Substitutions in a minibinder against polynucleotide kinase

The binder covered a surface of polynucleotide kinase made of a largely hydrophobic group of strands, the loops beside them and an exposed strand edge near the C-terminus. All structures and binding effects here were computed rather than measured, and may be mistaken.

Target sequence: MKIATWDIDGVIFLGEDLPGCTPRPNDFIITGRSFEEADETLEMLHERGIHNRVFFNPIPFHKKTRESSGIHKANTIIYLLRNGYDVVYHFEDDPIQEEIIEKMVPEIKVIRINHKNEIELENVRQGER

Starting binder, 87 residues: MKKKYLLIIYAGDDDMNVIDMDEEDKKKILESDELAAYLKEKLKDDPALFEELLSKIKALGENAKNFNLEFEDASGKRGGVLLVSED

The two are predicted to dock like this:
């Protein structure tokens, strides 16, 4: 089964009441958020009905950088590939992290979500769930 | 250099469909009968959602730059139609 990995910030969470992406049920979430942030992060995801497995950044909140977050995500994707998961796509919003992941894991396609300019975001939902 | 786009379509556990296109192809693909037929088949269990989703895509089509149309159908199948641009 082909799977994707999804960043949280700028992908699943856009801030305010803006709709973000919802991962497919069998996809993974890989975040630059540290383990210190895990309880709150999982609570927010569960509130949106998102129960995918989350790989948190092992680097403490105050020591991480955009670069170290990118390396964490690339290493996690490599780990998943080595364990037999057919990771094909990674969804990311940070161009620095995108570049790092593309360099370290050239066999996957990084899809960069761009919301800096005129981005139109819409949730299409039935009124009942 | 021509502006490039990715159209990404996914629903439930189905394989993700990723379509590379340039500006000329974007308008053609977003307004195409082929896309409509593809979405109709993916959403065959929820025709009302299909019609609403297709209507939103067509309303965005000519001026679309980036969009994310997240949905959940009547059977609980969740998915999205994403247009992302390479700036």
């Amino acid at each position: 089964m082909k799977i994707a990995t999804w960043d949280i910030d700028g992908v699943i969470f856009l801030g305010e009441d803006l709709p973000g992406c919802t991962p497919r049920p069998n996809d993974f979430i890989i975040t630059g958020r540290s383990f210190e942030e895990a309880d709150e992060t999982l609570e927010m995801l569960h509130e949106r009905g998102i129960h995918n497995r989350v790989f948190f950044n092992p680097i403490p909140f105050h020591k991480k950088t955009r670069e170290s977050s990118g390396i964490h995500k690339a290493n996690t994707i490599i780990y998943l590939l080595r364990n037999g998961y057919d990771v094909v796509y990674h969804f990311e919003d940070d161009p620095i992290q995108e570049e790092i992941i593309e360099k370290m894991v050239p066999e996957i396609k990084v899809i960069r979500i761009n919301h800096k300019n005129e981005i139109e975001l819409e949730n299409v939902r039935q009124g009942e769930r | 250099m021509k502006k490039k786009y990715l159209l990404i379509i996914y629903a439930g556990d189905d394989d993700m469909n990723v379509i590379d296109m340039d500006e000329e192809d974007k308008k053609k693909i977003l307004e195409s009968d082929e896309l409509a037929a593809y979405l109709k088949e993916k959403l065959k269990d929820d025709p009302a959602l299909f019609e609403e989703l297709l209507s939103k895509i067509k309303a965005l089509g000519e001026n679309a730059k980036n969009f994310n149309l997240e949905f959940e159908d009547a059977s609980g199948k969740r998915g999205g139609v994403l247009l992302v641009s390479e700036d």

Each design was compared with the template, the best binder up to that point. The first substitution, A74K, replaced a loop alanine that had no steady target contact. Predicted affinity was higher, and this design became the template. The lysine grazed target E128, perhaps adding a favorable attraction, while binder D13 gained packing against target N26.

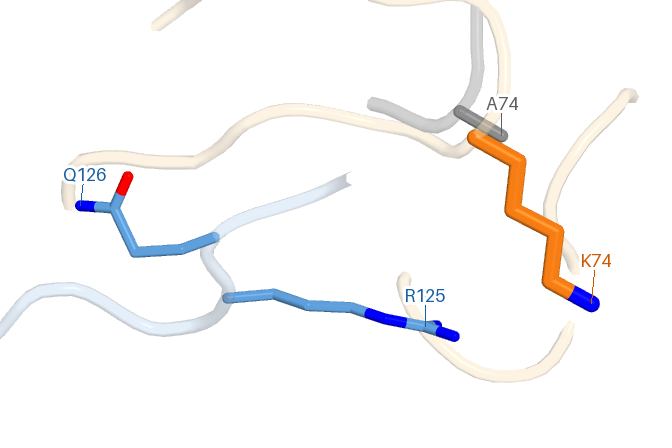
A74K near target R125 and Q126, with the old side chain gray, the new one orange and target residues blue. Only one of the repeated predictions is pictured each time, with dashes for its possible hydrogen bonds; the description keeps to bonds found in a majority of the models.

F67T and S85E changed strands 3 and 4, where F67 lightly touched target H115 and E120, and S85 brushed target R112. Predicted affinity was far lower, and the binder could not be placed reliably. Such faint contacts did not explain the loss, although the phenylalanine may have supported the binder's fold.

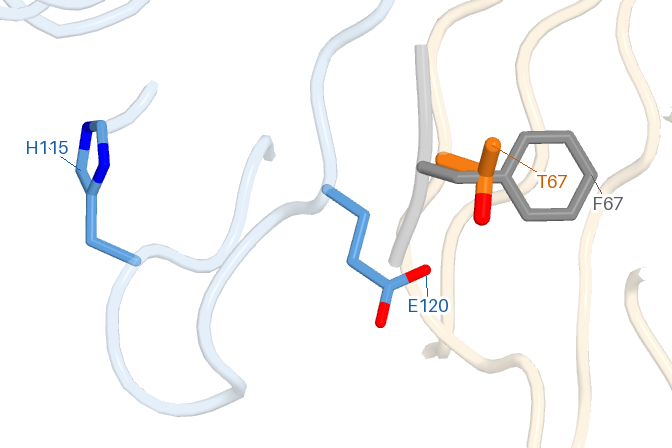
F67T beside target H115 and E120.

L6A shortened a strand 1 leucine lying against target K109 and I111, while K56I replaced a helix 3 lysine that packed against target V124 and formed a salt bridge with target E122. The pair was expected to reduce affinity greatly. No dependable complex emerged, plausibly because two separate patches were disturbed at once.

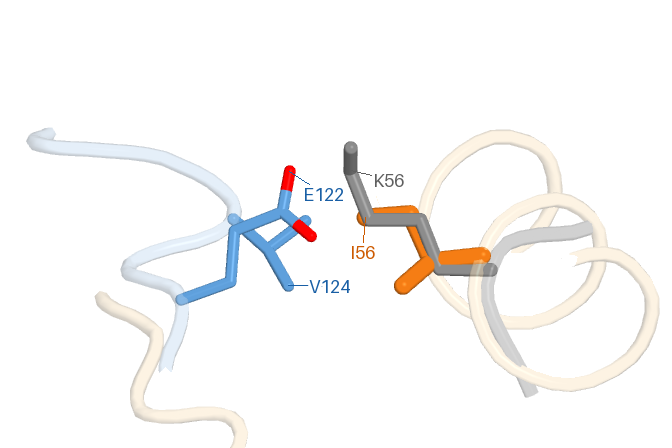
K56I overlaid on the template's pose, with target E122 and V124.

In strand 3, N68I replaced an asparagine that hydrogen-bonded to the backbone of target G20 and paired, backbone to backbone, with target E120 and E122. The substitution was expected to enhance affinity and was kept. The isoleucine nestled against target C21 and L121, suggesting that this site suited a hydrophobic side chain, and binder A64 gained contact with target E120.

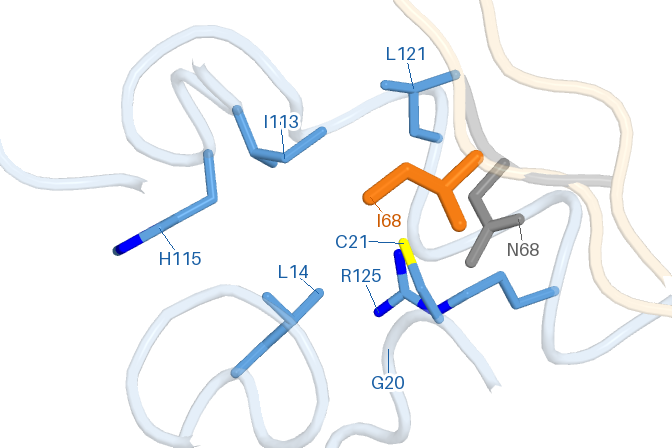
N68I among target residues including G20, C21 and L121.

D15N altered a loop aspartate at the fringe of target K2 and R24, and E72G removed a strand 3 glutamate salt-bridged to target R129. Predicted affinity fell sharply, leaving the binding geometry uncertain. Glycine could not keep the bridge and may have loosened the strand, but its effect was not isolated.

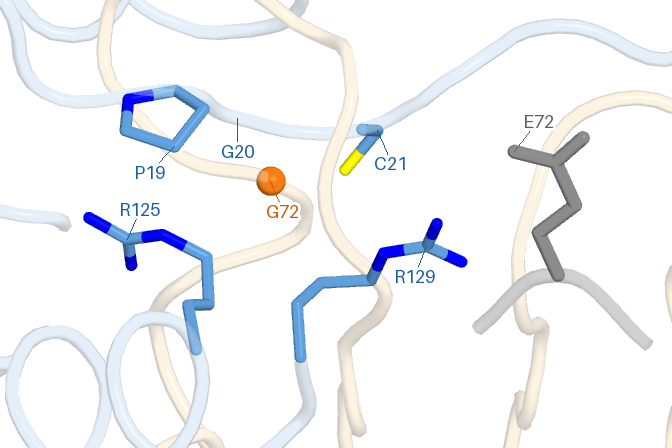
E72G overlaid on the template's pose, with target residues including R125 and R129.

D14N neutralized a loop residue that made a backbone hydrogen bond with target R24. Predicted affinity was lower. The asparagine kept that bond and added contacts with target M1 and N26, while binder K56 gained packing and binder A64 lost it. These contacts offered no clear explanation, though the negative charge may have been useful near target R24.

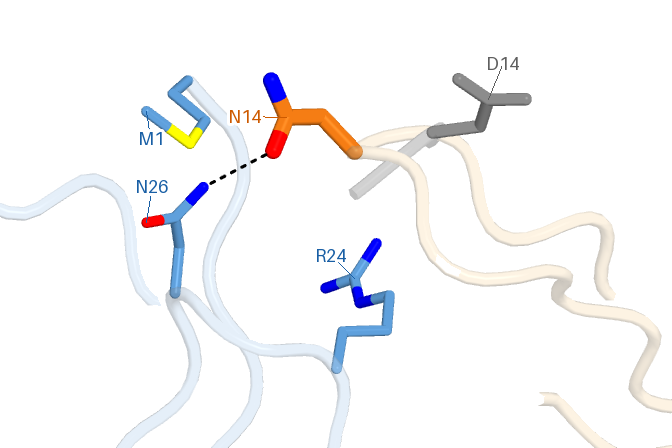
D14N with target M1, R24 and N26.

K56I and L60F both lay in helix 3, where K56 rested on target V124 and L60 just reached target E120. This design had much lower predicted affinity and no well-defined binding mode. A β-branched residue and a bulky ring may have fitted the helix poorly.

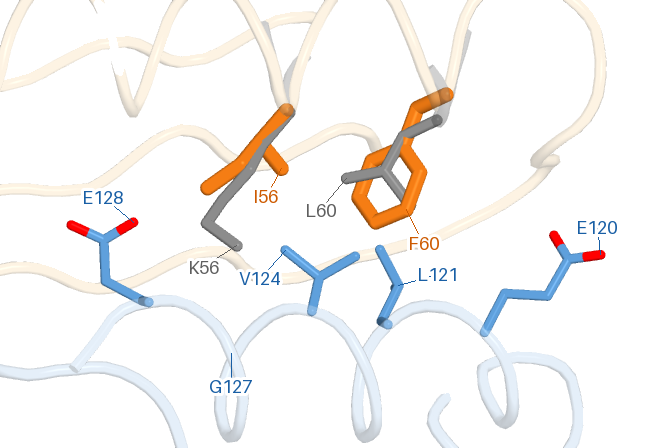
K56I and L60F overlaid on the template's pose, with target residues including E120 and V124.

Y10F was combined with K56N. In strand 1, Y10 lay against target W6 and R24 and hydrogen-bonded to the backbone of target T22, while K56 contacted target V124. A large reduction in affinity was predicted, with no reliable placement. Losing the tyrosine hydroxyl, the lysine's reach and charge, or both could have been responsible.

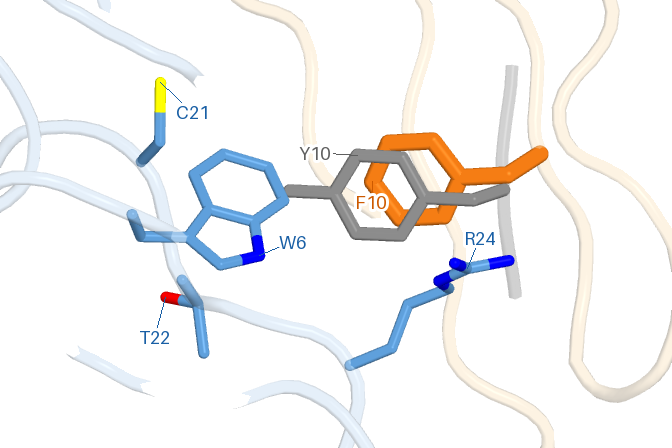
Y10F with target W6, C21, T22 and R24.

Y10E changed the same tyrosine alone, at its contacts with target W6, T22 and R24. Predicted affinity was far lower, and the complex was again unresolved. Glutamate has neither a ring nor a hydroxyl donor, and any attraction to target R24 apparently could not compensate.

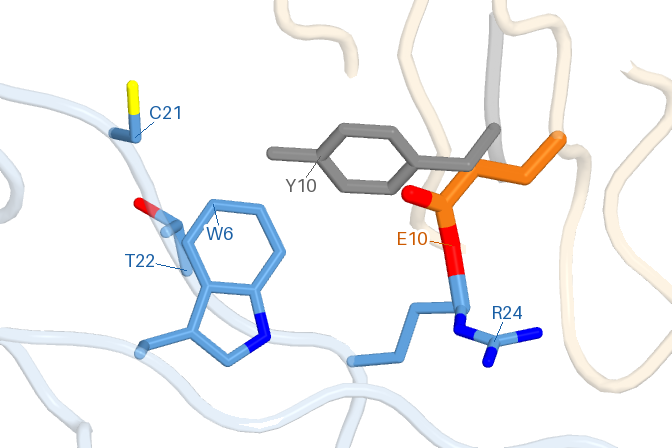
Y10E with target W6, C21, T22 and R24.

M16V shortened a loop methionine lodged among target W6, R24, Y89 and F91, and F71R replaced a strand 3 phenylalanine without steady target contact. Together they were expected to reduce affinity severely, and no convincing complex was found. Valine may have underfilled the aromatic pocket, or arginine may have disturbed the binder's fold.

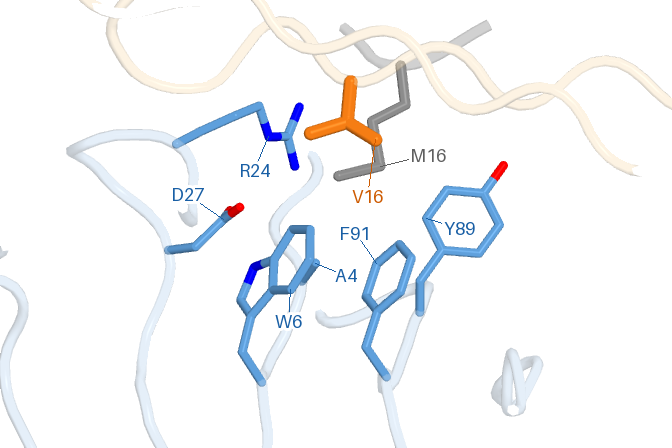
M16V overlaid on the template's pose, with target residues including W6, Y89 and F91.

E70S and R78K, in strands 3 and 4, replaced two residues hydrogen-bonded to target T22. E70 also formed a salt bridge with target R48, while R78 bonded to that arginine's backbone, bringing like charges close. Predicted affinity rose, and both substitutions entered the template. The serine bonded to the backbone of target G20 and paired with target E122 and V124. The lysine lay against target T22, now near the like charge of target R129. A smaller residue at position 70 may have let the strands close together, although neither change was tested alone.

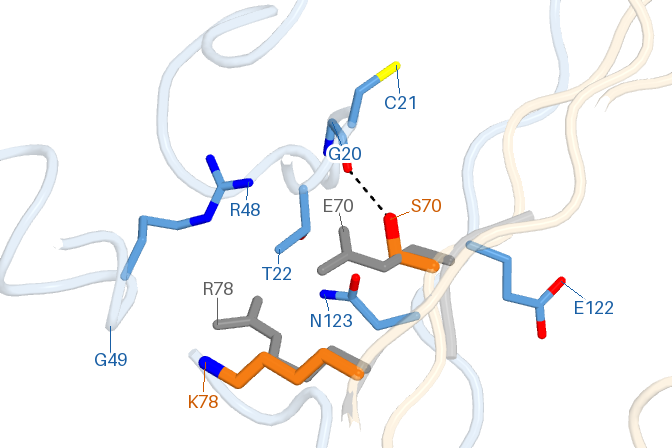
E70S and R78K with target residues including G20, T22, R48 and E122.

I68N restored the original asparagine where isoleucine contacted target C21, I119 and L121 and paired with target E120 and E122. The reversal was expected to reduce affinity. The hydrogen bond to target G20 returned, but the hydrophobic contacts and the pairing with target E120 disappeared, supporting a preference for nonpolar packing here.

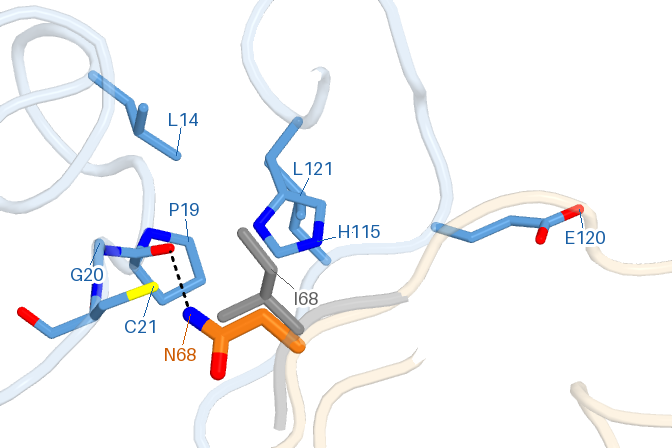
I68N among target residues including G20, C21, H115 and L121.

A48M enlarged a helix 3 alanine that skimmed target R125. Predicted affinity was essentially unchanged, so the template stood. The methionine found no steady partner, and binder K56 and E72 lost contacts with target V124 at no evident cost.

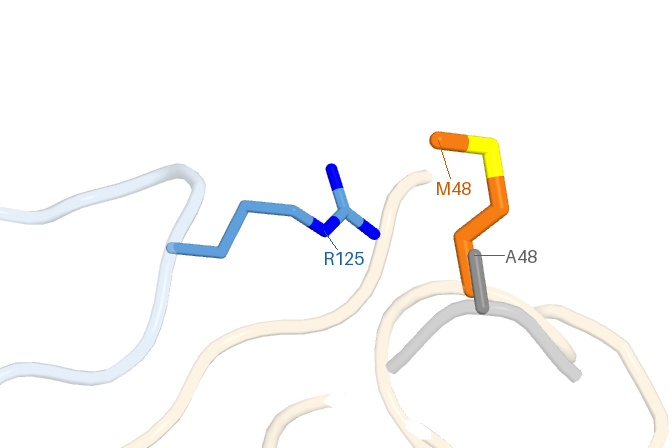
A48M near target R125.

K56H and E72K replaced residues salt-bridged to target E122 and R129, respectively, both of which also contacted target V124. The design had lower predicted affinity. The histidine hydrogen-bonded to target E122 and the lysine bridged to target E128, but binder I68 and S70 each lost a backbone bond. Poorer strand pairing may have outweighed the new contacts.

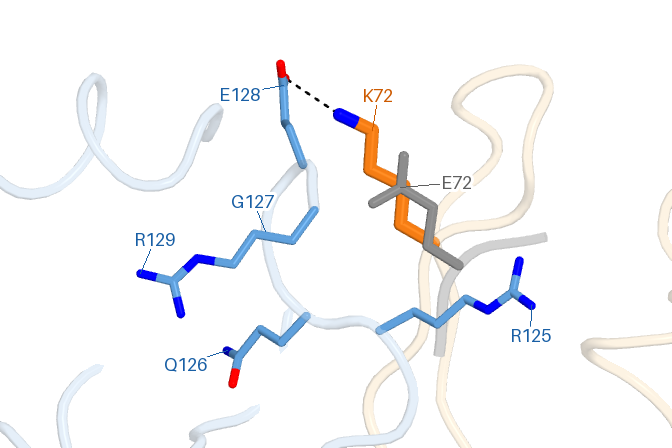
E72K beside target R125 through R129.

L69Y and F71M changed strand 3, where L69 brushed target E122 and F71 packed against target V124. Predicted affinity declined. The tyrosine only grazed target E128, the methionine made no steady contact, and backbone bonds to target E122 and V124 were lost, suggesting that the strand sat less well.

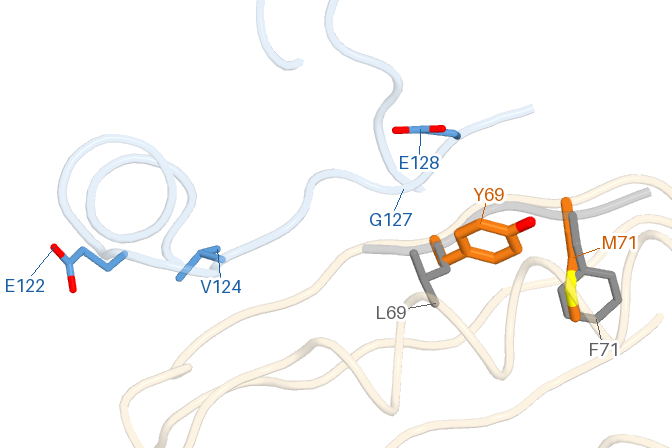
L69Y and F71M with target E122, V124, G127 and E128.

D15E lengthened the loop aspartate bordering target K2 and R24. Predicted affinity stayed about the same, and the substitution was not kept. The glutamate made the same marginal contacts, consistent with a conservative change at the rim.

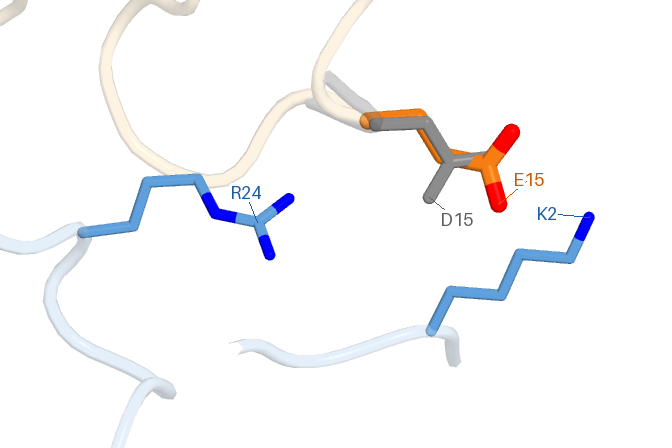
D15E with target K2 and R24.

L53V shortened a helix 3 leucine in slight contact with target V124, and A64R replaced a loop alanine that then had no steady partner. The pair was expected to enhance affinity and was retained. Neither new residue touched the target steadily, but binder K65, N66 and F67 gained contacts with target E118, N117 and E122, respectively, while binder L60 lost its packing against target E120. The benefit was probably indirect and could not be assigned to either change.

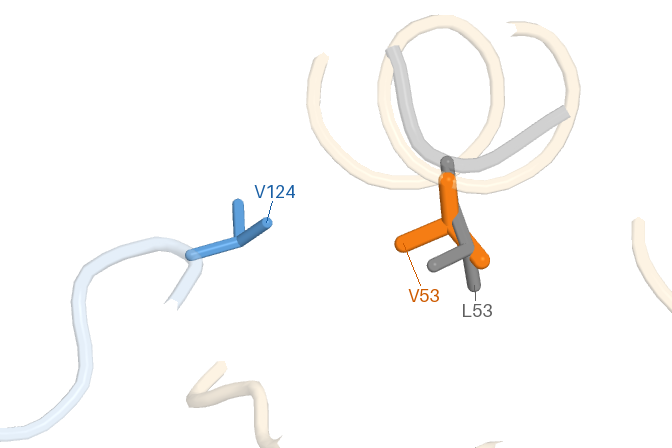
L53V near target V124.

This design was the best overall, carrying L53V, A64R, N68I, E70S, A74K and R78K. Its interface was modelled with confidence, and its predicted affinity was far higher than that of the starting binder.

Final sequence: MKKKYLLIIYAGDDDMNVIDMDEEDKKKILESDELAAYLKEKLKDDPALFEEVLSKIKALGENRKNFILSFEDKSGKKGGVLLVSED

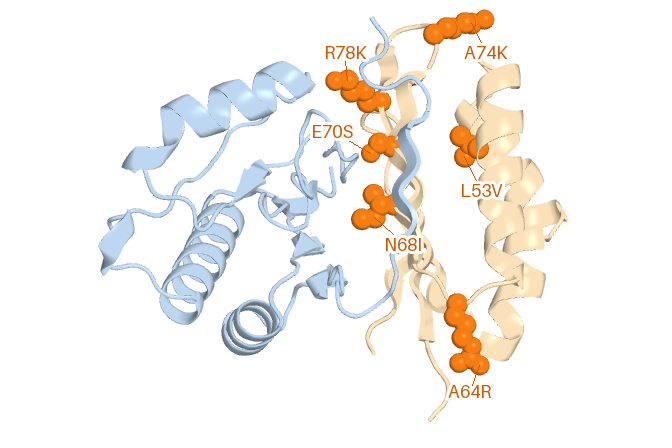
The final complex, with the target pale blue, the binder pale orange and side chains that differ from the start as orange spheres.

Overall, the predictions favored a binder whose strand 3, through positions 66, 68, 70 and 72, paired with the target backbone from E118 to V124. Along it, they preferred a hydrophobic isoleucine at 68 against target C21 and L121, and a small polar serine at 70, tested only together with lysine at 78. On the aromatic patch, they favored tyrosine at binder position 10, offering a ring to target W6 and a hydrogen bond to target T22. Hydrophobic binder residues L6, I8 and M16 covered the surface around target Y89, F91 and I111, although none was varied alone.

The predictions disfavored glutamate at binder position 10 and asparagine at 14 or 68. Every design that replaced binder K56, which faced target E122 and V124, also had lower predicted affinity, as did those replacing binder F67, L69, F71 or E72. Those changes always came in pairs, so the case for keeping a long positive side chain at 56, an acid at 72 and the original hydrophobic residues of strand 3 remained an inference.